Side-chain swaps in an antibody Fv against the Yersinia chaperone SycN

The surface this Fv covers on SycN, a chaperone from Yersinia enterocolitica, is made of two helices, a short stretch of strand and the neighboring loops. It mixes leucine, methionine and phenylalanine side chains with histidines, glutamines and acidic groups. Every structure and binding verdict here comes from a prediction, not a measurement.

Target sequence: MSWIEPIISHFCQDLGVPTSSPLSPLIQLEMAQSGTLQLEQHGATLTLWLARSLAWHRCEDAMVKALTLTAAQKSGTLPLRAGWLGESQLVLFVSLDERSLTLPLLHQAFEQLLRLQQEVLAP

Starting Fv: VH: EVQLVQSGAEVKKPGSSVKVSCKASGGLSNYYGISWVRQAPGQGLEWMGAINMLFLQPNYAQKFQGRVTITADESTSTAYMELSSLRSEDTAVYYCARVVFSGKAREYWGQGTLVTVSS VL: NFMLTQPHSVSESPGKTVTISCTRSSGSTDPLYVQWYQQRPGSAPTTVIYENSKRASGVPDRFSGSIDSSSNSASLTISGLKTEDEADYYCQSYDYSTDSFVFGGGTKLTVL

A model of the two together, with the target as the first chain:
Amino acid sequence: MSWIEPIISHFCQDLGVPTSSPLSPLIQLEMAQSGTLQLEQHGATLTLWLARSLAWHRCEDAMVKALTLTAAQKSGTLPLRAGWLGESQLVLFVSLDERSLTLPLLHQAFEQLLRLQQEVLAP
Amino acid sequence: EVQLVQSGAEVKKPGSSVKVSCKASGGLSNYYGISWVRQAPGQGLEWMGAINMLFLQPNYAQKFQGRVTITADESTSTAYMELSSLRSEDTAVYYCARVVFSGKAREYWGQGTLVTVSS
Amino acid sequence: NFMLTQPHSVSESPGKTVTISCTRSSGSTDPLYVQWYQQRPGSAPTTVIYENSKRASGVPDRFSGSIDSSSNSASLTISGLKTEDEADYYCQSYDYSTDSFVFGGGTKLTVL
Repeated sequence: MSWIEPIISHFCQDLGVPTSSPLSPLIQLEMAQSGTLQLEQHGATLTLWLARSLAWHRCEDAMVKALTLTAAQKSGTLPLRAGWLGESQLVLFVSLDERSLTLPLLHQAFEQLLRLQQEVLAP
Repeated sequence: EVQLVQSGAEVKKPGSSVKVSCKASGGLSNYYGISWVRQAPGQGLEWMGAINMLFLQPNYAQKFQGRVTITADESTSTAYMELSSLRSEDTAVYYCARVVFSGKAREYWGQGTLVTVSS
Repeated sequence: NFMLTQPHSVSESPGKTVTISCTRSSGSTDPLYVQWYQQRPGSAPTTVIYENSKRASGVPDRFSGSIDSSSNSASLTISGLKTEDEADYYCQSYDYSTDSFVFGGGTKLTVL
């Protein structure tokens, strides 16, 4: 059992999302318009995966923007990464070290992923 | 600068319902919640419930479970609180507040909506 | 739910210092995070202190917040009291066991 489970549980509660005990090593949260957030515990790492299906005509531009923006990441931001799942899912993600995980850091990570998604999809 | 603007005052009969709106204008992202509190005349603040603006998931204070419904329209950044089966003790000023997820602080408060329940 | 207990009223003279307490009932093992709100008559509340000790924007530095983990309590301290500080003050915390916001009963500050 991971000592970070209370942190993850409080994070979900802060977002108004019910959790069960014990927590799954992969937790999936569906958003109204921003796609799916997954929280994955593996080893000493917690990874946040933000996935969103895109219309076919948006995929190429979105991939180029996502790679450009993640390559240009500045000091003081989390090391966000971008990928692609199947033909149409943009995936943005970040891995956090469990040893230094805090509730504020978890919120920072998710908020930064959402901001990146919004920036990628902006006209 | 974020503003929370609530709908106007209402006068209601016992047994009816009221729906108060709260529009958040300005600001950054939808990474916040809208929380509802009320204050009866001469009384303190009483939490009623809240909703997440990203997941549109409400939670309710136990006292109001079954009588309160909180919804939101993410596209207009507007939350709604509906209280049913009104009684005279529901006479109060109803406030919405924007809540930061991290730390659970209320960042901004609406101006309040007076709801009067009289026979 | 836990409860947050505040004194019903406090009073002090202009220029003096007042402290308003907020005590969480026993039984919670969660870290104590407290917000403080000021409410003048006829007005909506405004945030004074968040996250125990951080001042909201525009709040004078004569307002300070602190916690005491050993007594399971928080304090709002106002130094250099002014007549404009006369208001009701509420503490608020969050109870993760019931997924609920909890308010103290409020404290009326009178500046004599």

Binder residues carry VH or VL, and residues without a prefix belong to SycN. Numbering is sequential along each chain and follows no antibody scheme.

1. First up is VH Ser102Arg, in CDR-H3. Predicted call: it enhances binding. The serine lies against SycN His107, whereas the arginine lies against Asp14, which loses its salt bridge to VH Lys104. Framework residue VH Glu74 also meets Gln33. A longer reach may help, though the contacts single out no cause. This becomes the current lead.

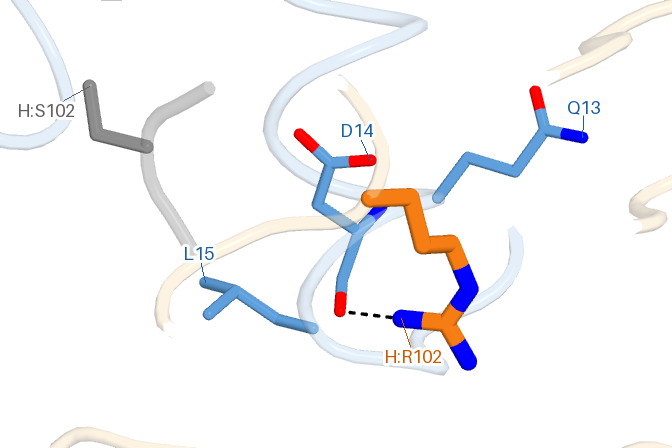
VH Ser102Arg near SycN Gln13, Asp14 and Leu15, with the old side chain in gray overlaid on the new pose, the new one in orange and target residues in blue. Each close-up shows one of several predicted models, with close polar atoms joined by dashes; the discussion ignores those that don't recur across predictions.

2. Assuming the binder acquires VH Phe101His/Arg102Val, the complex is predicted to be about as stable as before. The phenylalanine rests on Asp14, Leu103 and His107, while the histidine only grazes Asp14 and Leu103. The valine trades the arginine's Asp14 contact for Leu103, Pro104 and His107, so gains and losses may cancel. The current lead stays.

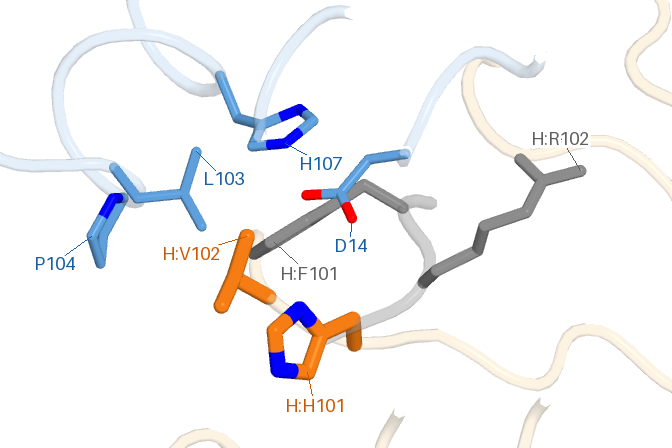
VH Phe101His/Arg102Val, old binder overlaid on the new pose, with SycN Asp14, Leu103, Pro104 and His107.

3. Following VH Phe55Leu, the target is predicted to be bound far worse than by the current lead. This CDR-H2 ring spans a largely nonpolar patch of Leu15, Val17, Leu29, Glu30 and Met31. Leucine may cover too little of it in this version of the Fv, but the variant has no reliable modelled pose to check that against. The swap is dropped.

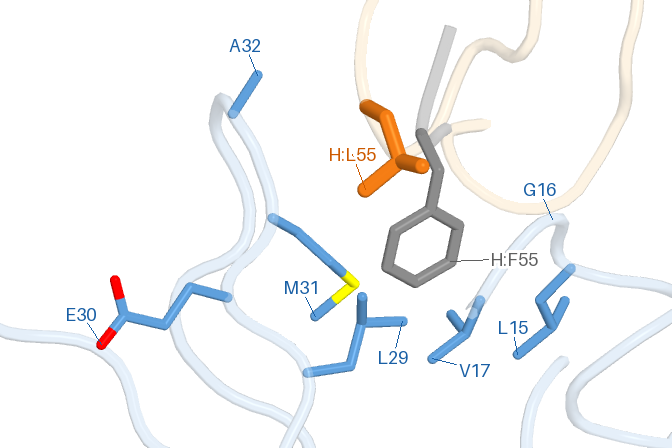
VH Phe55Leu with SycN Leu15 to Val17 and Leu29 to Ala32.

4. Consider VH Phe101Leu/Arg106Phe, which is predicted to improve binding. The leucine only brushes Asp14, Leu15 and His107, and VH position 106 has no lasting target contact before or after. The contacts don't explain the gain, and neither swap can take the credit alone. Both are carried forward.

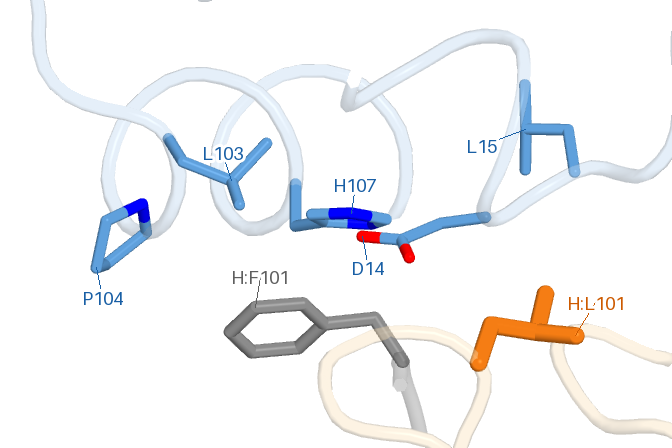
VH Phe101Leu with SycN Asp14, Leu15, Leu103, Pro104 and His107.

5. Next is VL Tyr96Asn, in CDR-L3. Predicted call: it reduces binding. The tyrosine hydrogen bonds to His10 and Asp14 and leans on Gln13. Asparagine reaches only Gln13, where it makes a backbone hydrogen bond, and VH Phe55 loses Val17 and Phe110. The shorter side chain seems to hold this helix less well here, so the tyrosine stays.

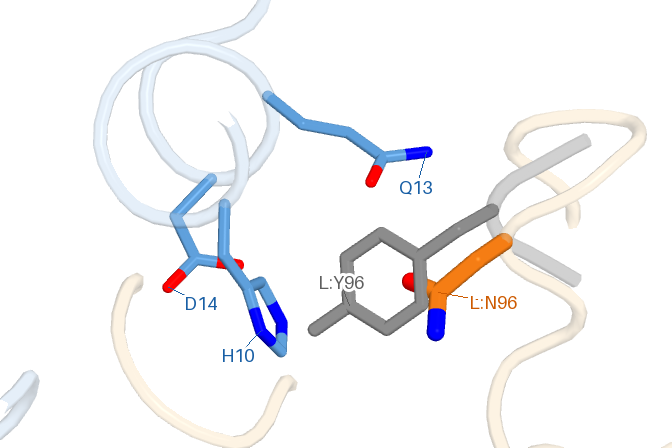
VL Tyr96Asn with SycN His10, Gln13 and Asp14.

6. If the binder takes VH Tyr31Lys/Phe55Ile, the complex is expected to be far less stable. The CDR-H1 tyrosine nestles against Leu15, Phe110, Glu111 and Leu114 and hydrogen bonds to His107, whereas lysine finds no consistent partner. Isoleucine meets just Gly16 and Leu29, and the whole pose shifts. Removing both rings probably costs too much nonpolar packing, though their shares can't be separated. Neither swap is kept.

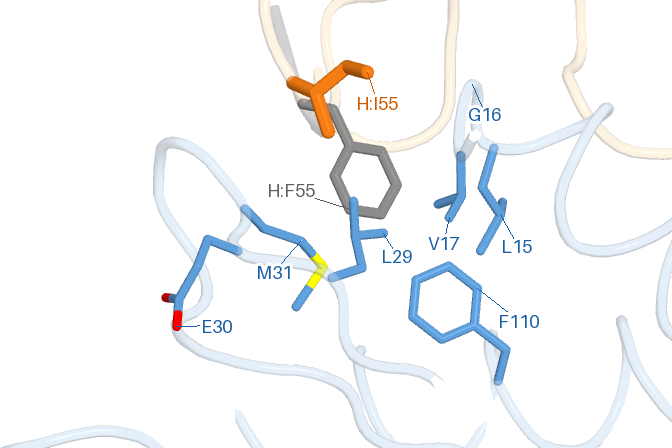
VH Phe55Ile with SycN Leu15 to Val17, Leu29 to Met31 and Phe110.

7. After VH Ser29Leu/Tyr31Ile, predicted binding is worse than the current lead's. The serine skims Glu111 and Gln118, while the leucine settles on nothing. Isoleucine touches Leu114 and Arg115 but gives up Leu15, Phe110, Glu111 and the His107 hydrogen bond. That suggests hydrophobicity alone doesn't replace tyrosine's flat ring and hydroxyl, although the other swap may contribute. The pair is set aside.

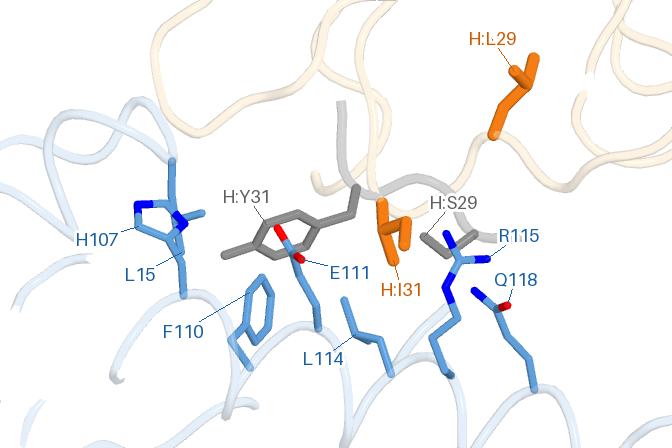
VH Ser29Leu/Tyr31Ile with SycN Leu15, His107, Phe110, Glu111, Leu114, Arg115 and Gln118.

8. Take VH Leu28His/VL Tyr96Thr, which slightly worsens computed binding. The histidine rests on Arg115, and the leucine's backbone hydrogen bond to Gln118 is gone. Threonine, like asparagine earlier, keeps Gln13 but loses His10 and Asp14. A new hydrogen bond from VL Asp99 to Gln13 may offer some compensation. The current lead is unchanged.

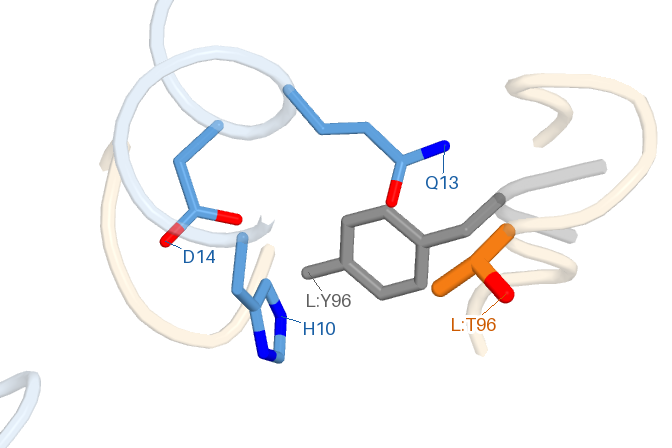
VL Tyr96Thr with SycN His10, Gln13 and Asp14.

9. Now for VH Leu54Val/Leu56Val, in CDR-H2. Predicted call: binding is about the same. VH Leu54 sits against Met31, Phe110 and Leu114 and pairs its backbone with that of Ala32, while its replacement meets Leu15 and Phe110. VH position 56 lets go of Ala32. New contacts, including a VH Lys104 salt bridge to Asp14, may offset the trimming. Both leucines stay.

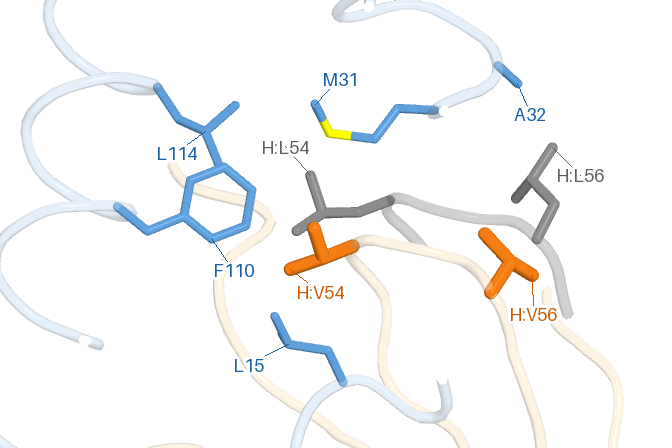
VH Leu54Val/Leu56Val with SycN Leu15, Met31, Ala32, Phe110 and Leu114.

10. Assuming the Fv acquires VH Leu28Tyr/VL Tyr96Leu, the modelled complex is less stable. The new tyrosine only grazes Arg115 and Gln118, without the backbone hydrogen bond. The new leucine touches Gln13 but has no polar group to offer His10 or Asp14. CDR-H2 also loosens around Leu15 and Val17, so the cost may be spread across the interface. Both swaps are dropped.

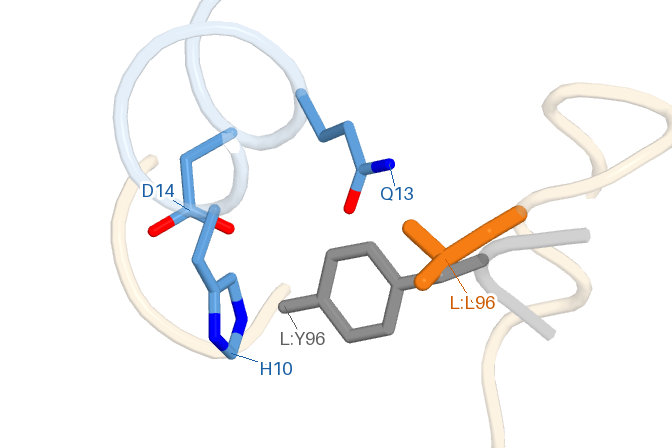
VL Tyr96Leu with SycN His10, Gln13 and Asp14.

11. Following VH Gln57Ala, SycN is predicted to be bound about as well as by the current lead. Neither side chain makes a persistent target contact from this CDR-H2 position, which probably explains why the amide is dispensable. The swap isn't carried forward.

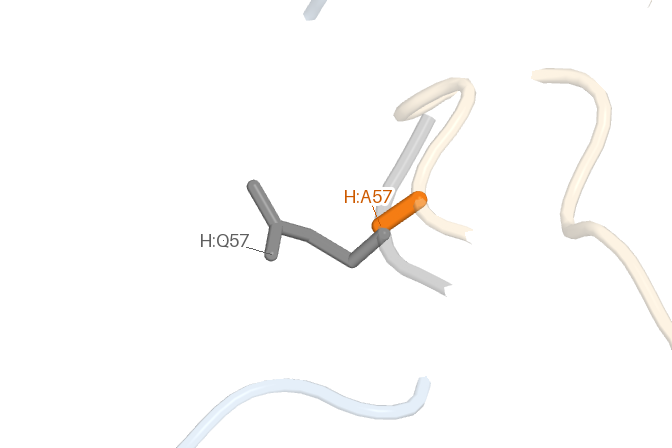
VH Gln57Ala, with no SycN residue near enough to draw.

12. Consider VH Arg102Tyr/Gly103Ser, which leaves predicted binding about where it is. In the current lead the arginine lies along Leu103, Pro104 and His107, and tyrosine covers the same patch, suggesting that a positive charge isn't essential. The serine loses the glycine's faint contact with Asp14. The current lead stays.

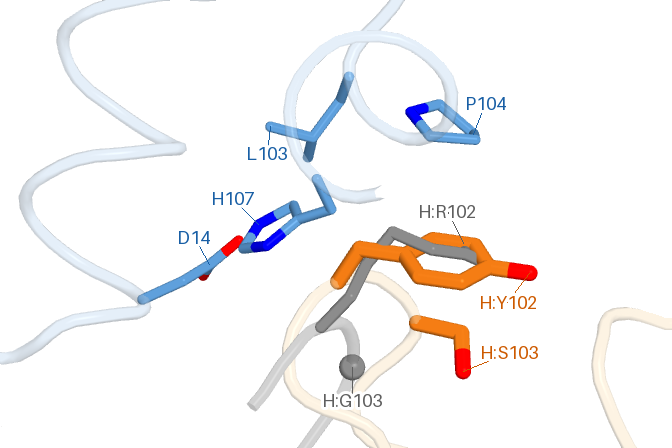
VH Arg102Tyr/Gly103Ser with SycN Asp14, Leu103, Pro104 and His107.

13. On to VH Asn52Thr/Gly103Ser. Predicted call: it enhances binding. In CDR-H2, threonine keeps the asparagine's hydrogen bond to the Leu15 backbone and adds packing against that residue, as suits a side chain with both a hydroxyl and a methyl. The serine again has no steady partner, while VL Tyr96 closes on Asp14 and VL Asp99 engages Gln13. The threonine has the clearer structural role, but it is never tried alone, so the credit goes to the pair. Both join the current lead.

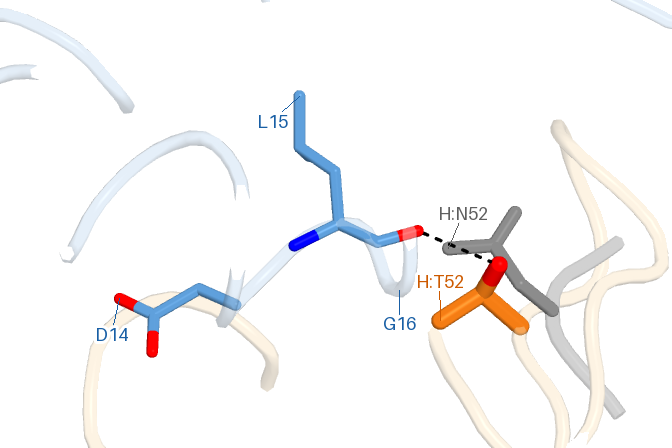
VH Asn52Thr with SycN Asp14, Leu15 and Gly16.

14. If this version acquires VH Phe55Leu, the complex is expected to be about as stable as before. Leucine holds Leu15 and Met31 but gives up Val17, Leu29, Glu30 and Phe110. Meanwhile VH Gln57 meets Gly16, VL Asp30 meets His10 and VH Lys104 forms a salt bridge with Asp14. The same swap carries a large predicted penalty in trial 3, so the changes adopted since may make the interface less dependent on this ring. The phenylalanine stays.

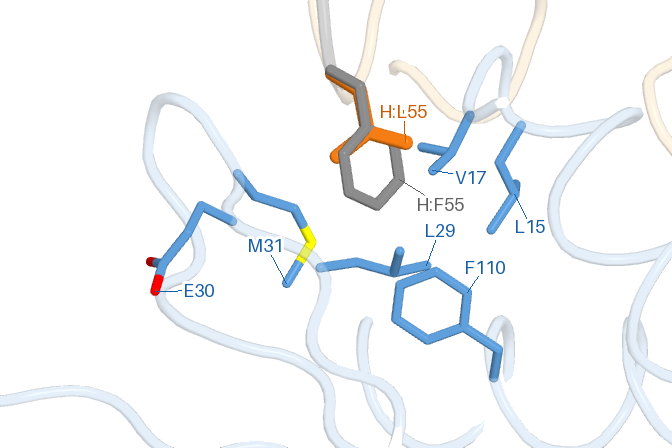
VH Phe55Leu with SycN Leu15, Val17, Leu29 to Met31 and Phe110.

15. After VH Arg102Gly/VL Tyr96Ser, predicted binding roughly matches the current lead's. Glycine gives up the arginine's packing against Pro104 and His107, and serine keeps only the backbone hydrogen bond to Gln13. Other residues may compensate, as VH Tyr31 presses on His107 and VL Tyr94 hydrogen bonds to Gln13. Still, the contacts don't fully explain why losing two large side chains costs so little. Neither swap is adopted.

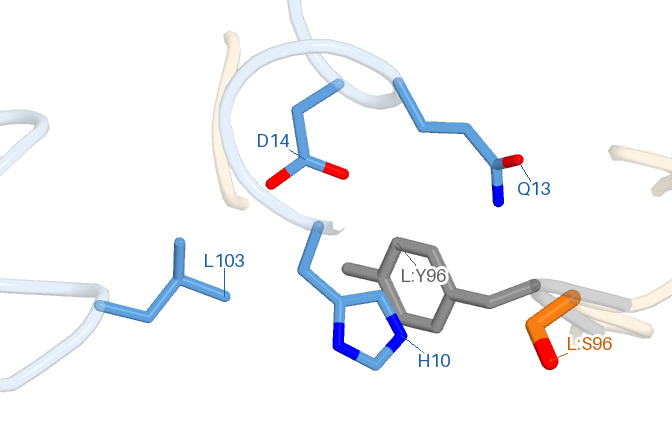
VL Tyr96Ser with SycN His10, Gln13, Asp14 and Leu103.

16. Take VH Leu54Val/VL Asp99Ser, which tends to leave computed binding alone. Valine retains Met31 and Phe110 while losing Leu114 and the backbone pairing with Ala32. In CDR-L3, serine loses the aspartate's packing against Gln13 but still hydrogen bonds to it. Each smaller residue seems to do enough of the old job. The current lead stands.

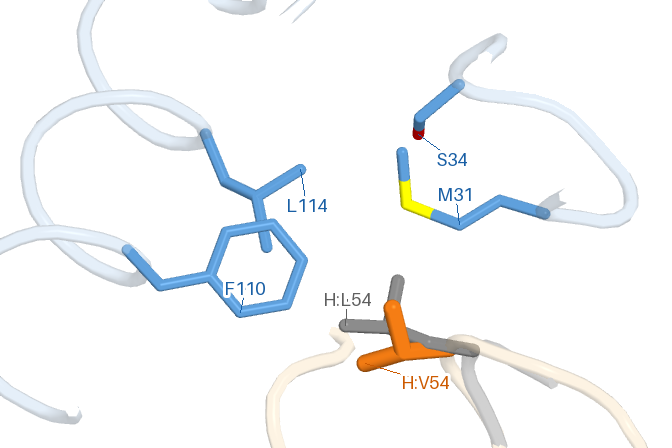
VH Leu54Val with SycN Met31, Ser34, Phe110 and Leu114.

17. Here is VH Gln57Ala/VL Asp99Ser. Predicted call: essentially no change in binding. Glutamine and alanine both merely skim Gly16 and Val17, and serine again preserves the hydrogen bond to Gln13. That partner is a neutral amide, so a hydroxyl plausibly serves as well as a carboxylate. The pair isn't kept.

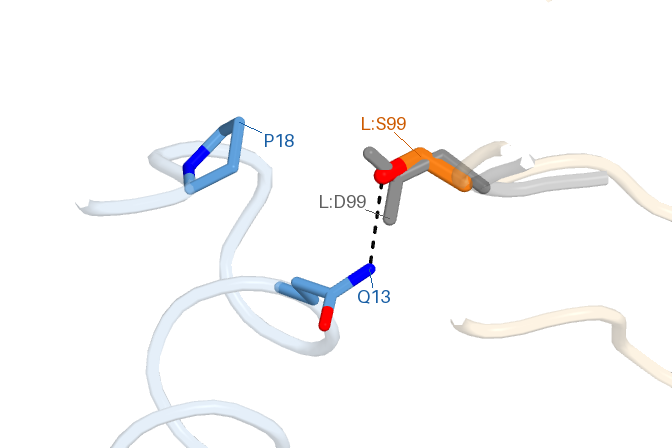
VL Asp99Ser with SycN Gln13 and Pro18.

18. Assuming the binder acquires VH Ser29Tyr/Gln57Ala, the modelled complex is about as stable as before. Where the serine has no regular partner, tyrosine hydrogen bonds to Glu111 and Arg115 and lies against them and Gln118. The alanine still only skims Gly16 and Val17. The new polar contacts may do little more than replace water, and VH Phe55 also loses Phe110. The current lead stays.

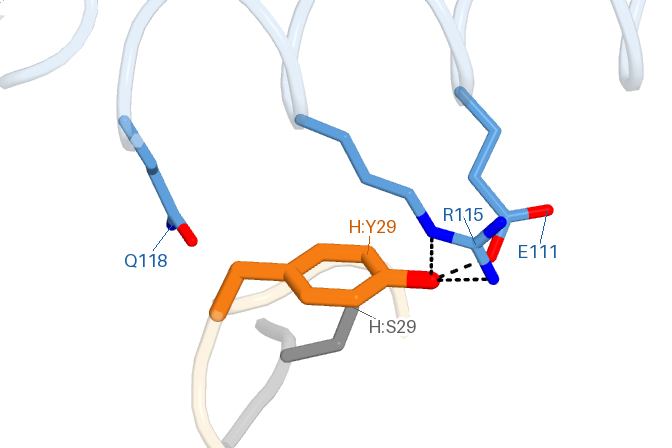
VH Ser29Tyr with SycN Glu111, Arg115 and Gln118.

The best design overall is the one from trial 13, which carries VH Asn52Thr/Phe101Leu/Ser102Arg/Gly103Ser/Arg106Phe and an unchanged VL. It is predicted to bind far better than the start, and its interface is modelled with confidence.

Final Fv: VH: EVQLVQSGAEVKKPGSSVKVSCKASGGLSNYYGISWVRQAPGQGLEWMGAITMLFLQPNYAQKFQGRVTITADESTSTAYMELSSLRSEDTAVYYCARVVLRSKAFEYWGQGTLVTVSS VL: NFMLTQPHSVSESPGKTVTISCTRSSGSTDPLYVQWYQQRPGSAPTTVIYENSKRASGVPDRFSGSIDSSSNSASLTISGLKTEDEADYYCQSYDYSTDSFVFGGGTKLTVL

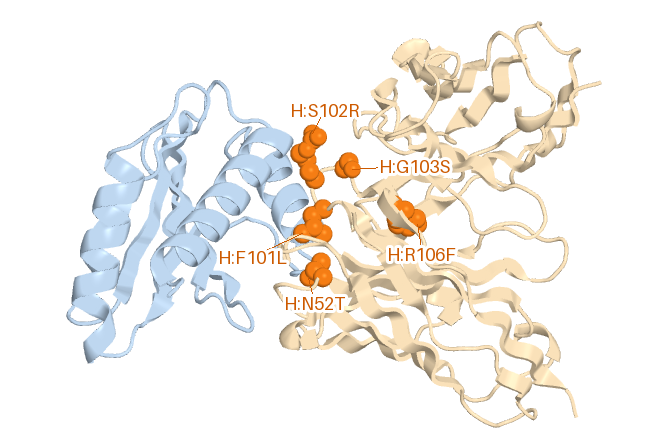
The whole final complex, with SycN in pale blue, the Fv in pale orange and side chains that differ from the start as orange spheres.

So what does SycN want? The predictions favor broad nonpolar cover over Leu15, Met31, Phe110 and Leu114, supplied by VH Tyr31, VH Leu54 and VH Phe55. Tyrosine suits VH position 31, where it also hydrogen bonds to His107. VH position 54 accepts leucine or valine, and phenylalanine is the safer choice at VH position 55, where leucine is tolerated only in the best design. The favored design also has threonine at VH position 52, both hydrogen bonding and packing with Leu15.

Along the polar stretch of His10, Gln13 and Asp14, the predictions favor tyrosine at VL position 96 and accept aspartate or serine at VL position 99. Arginine beats serine at VH position 102, though valine, tyrosine and glycine each hold level in paired swaps. VH position 57 needs no more than alanine, and extra polar contacts from VH position 29 bring no evident gain.

The main thing to avoid is stripping out the aromatics, especially VH Tyr31 and VH Phe55 together. Variants lacking VL Tyr96 also usually lose predicted binding, the exception being a paired serine swap in the best design. A swap tolerated in that design shouldn't be assumed safe in another.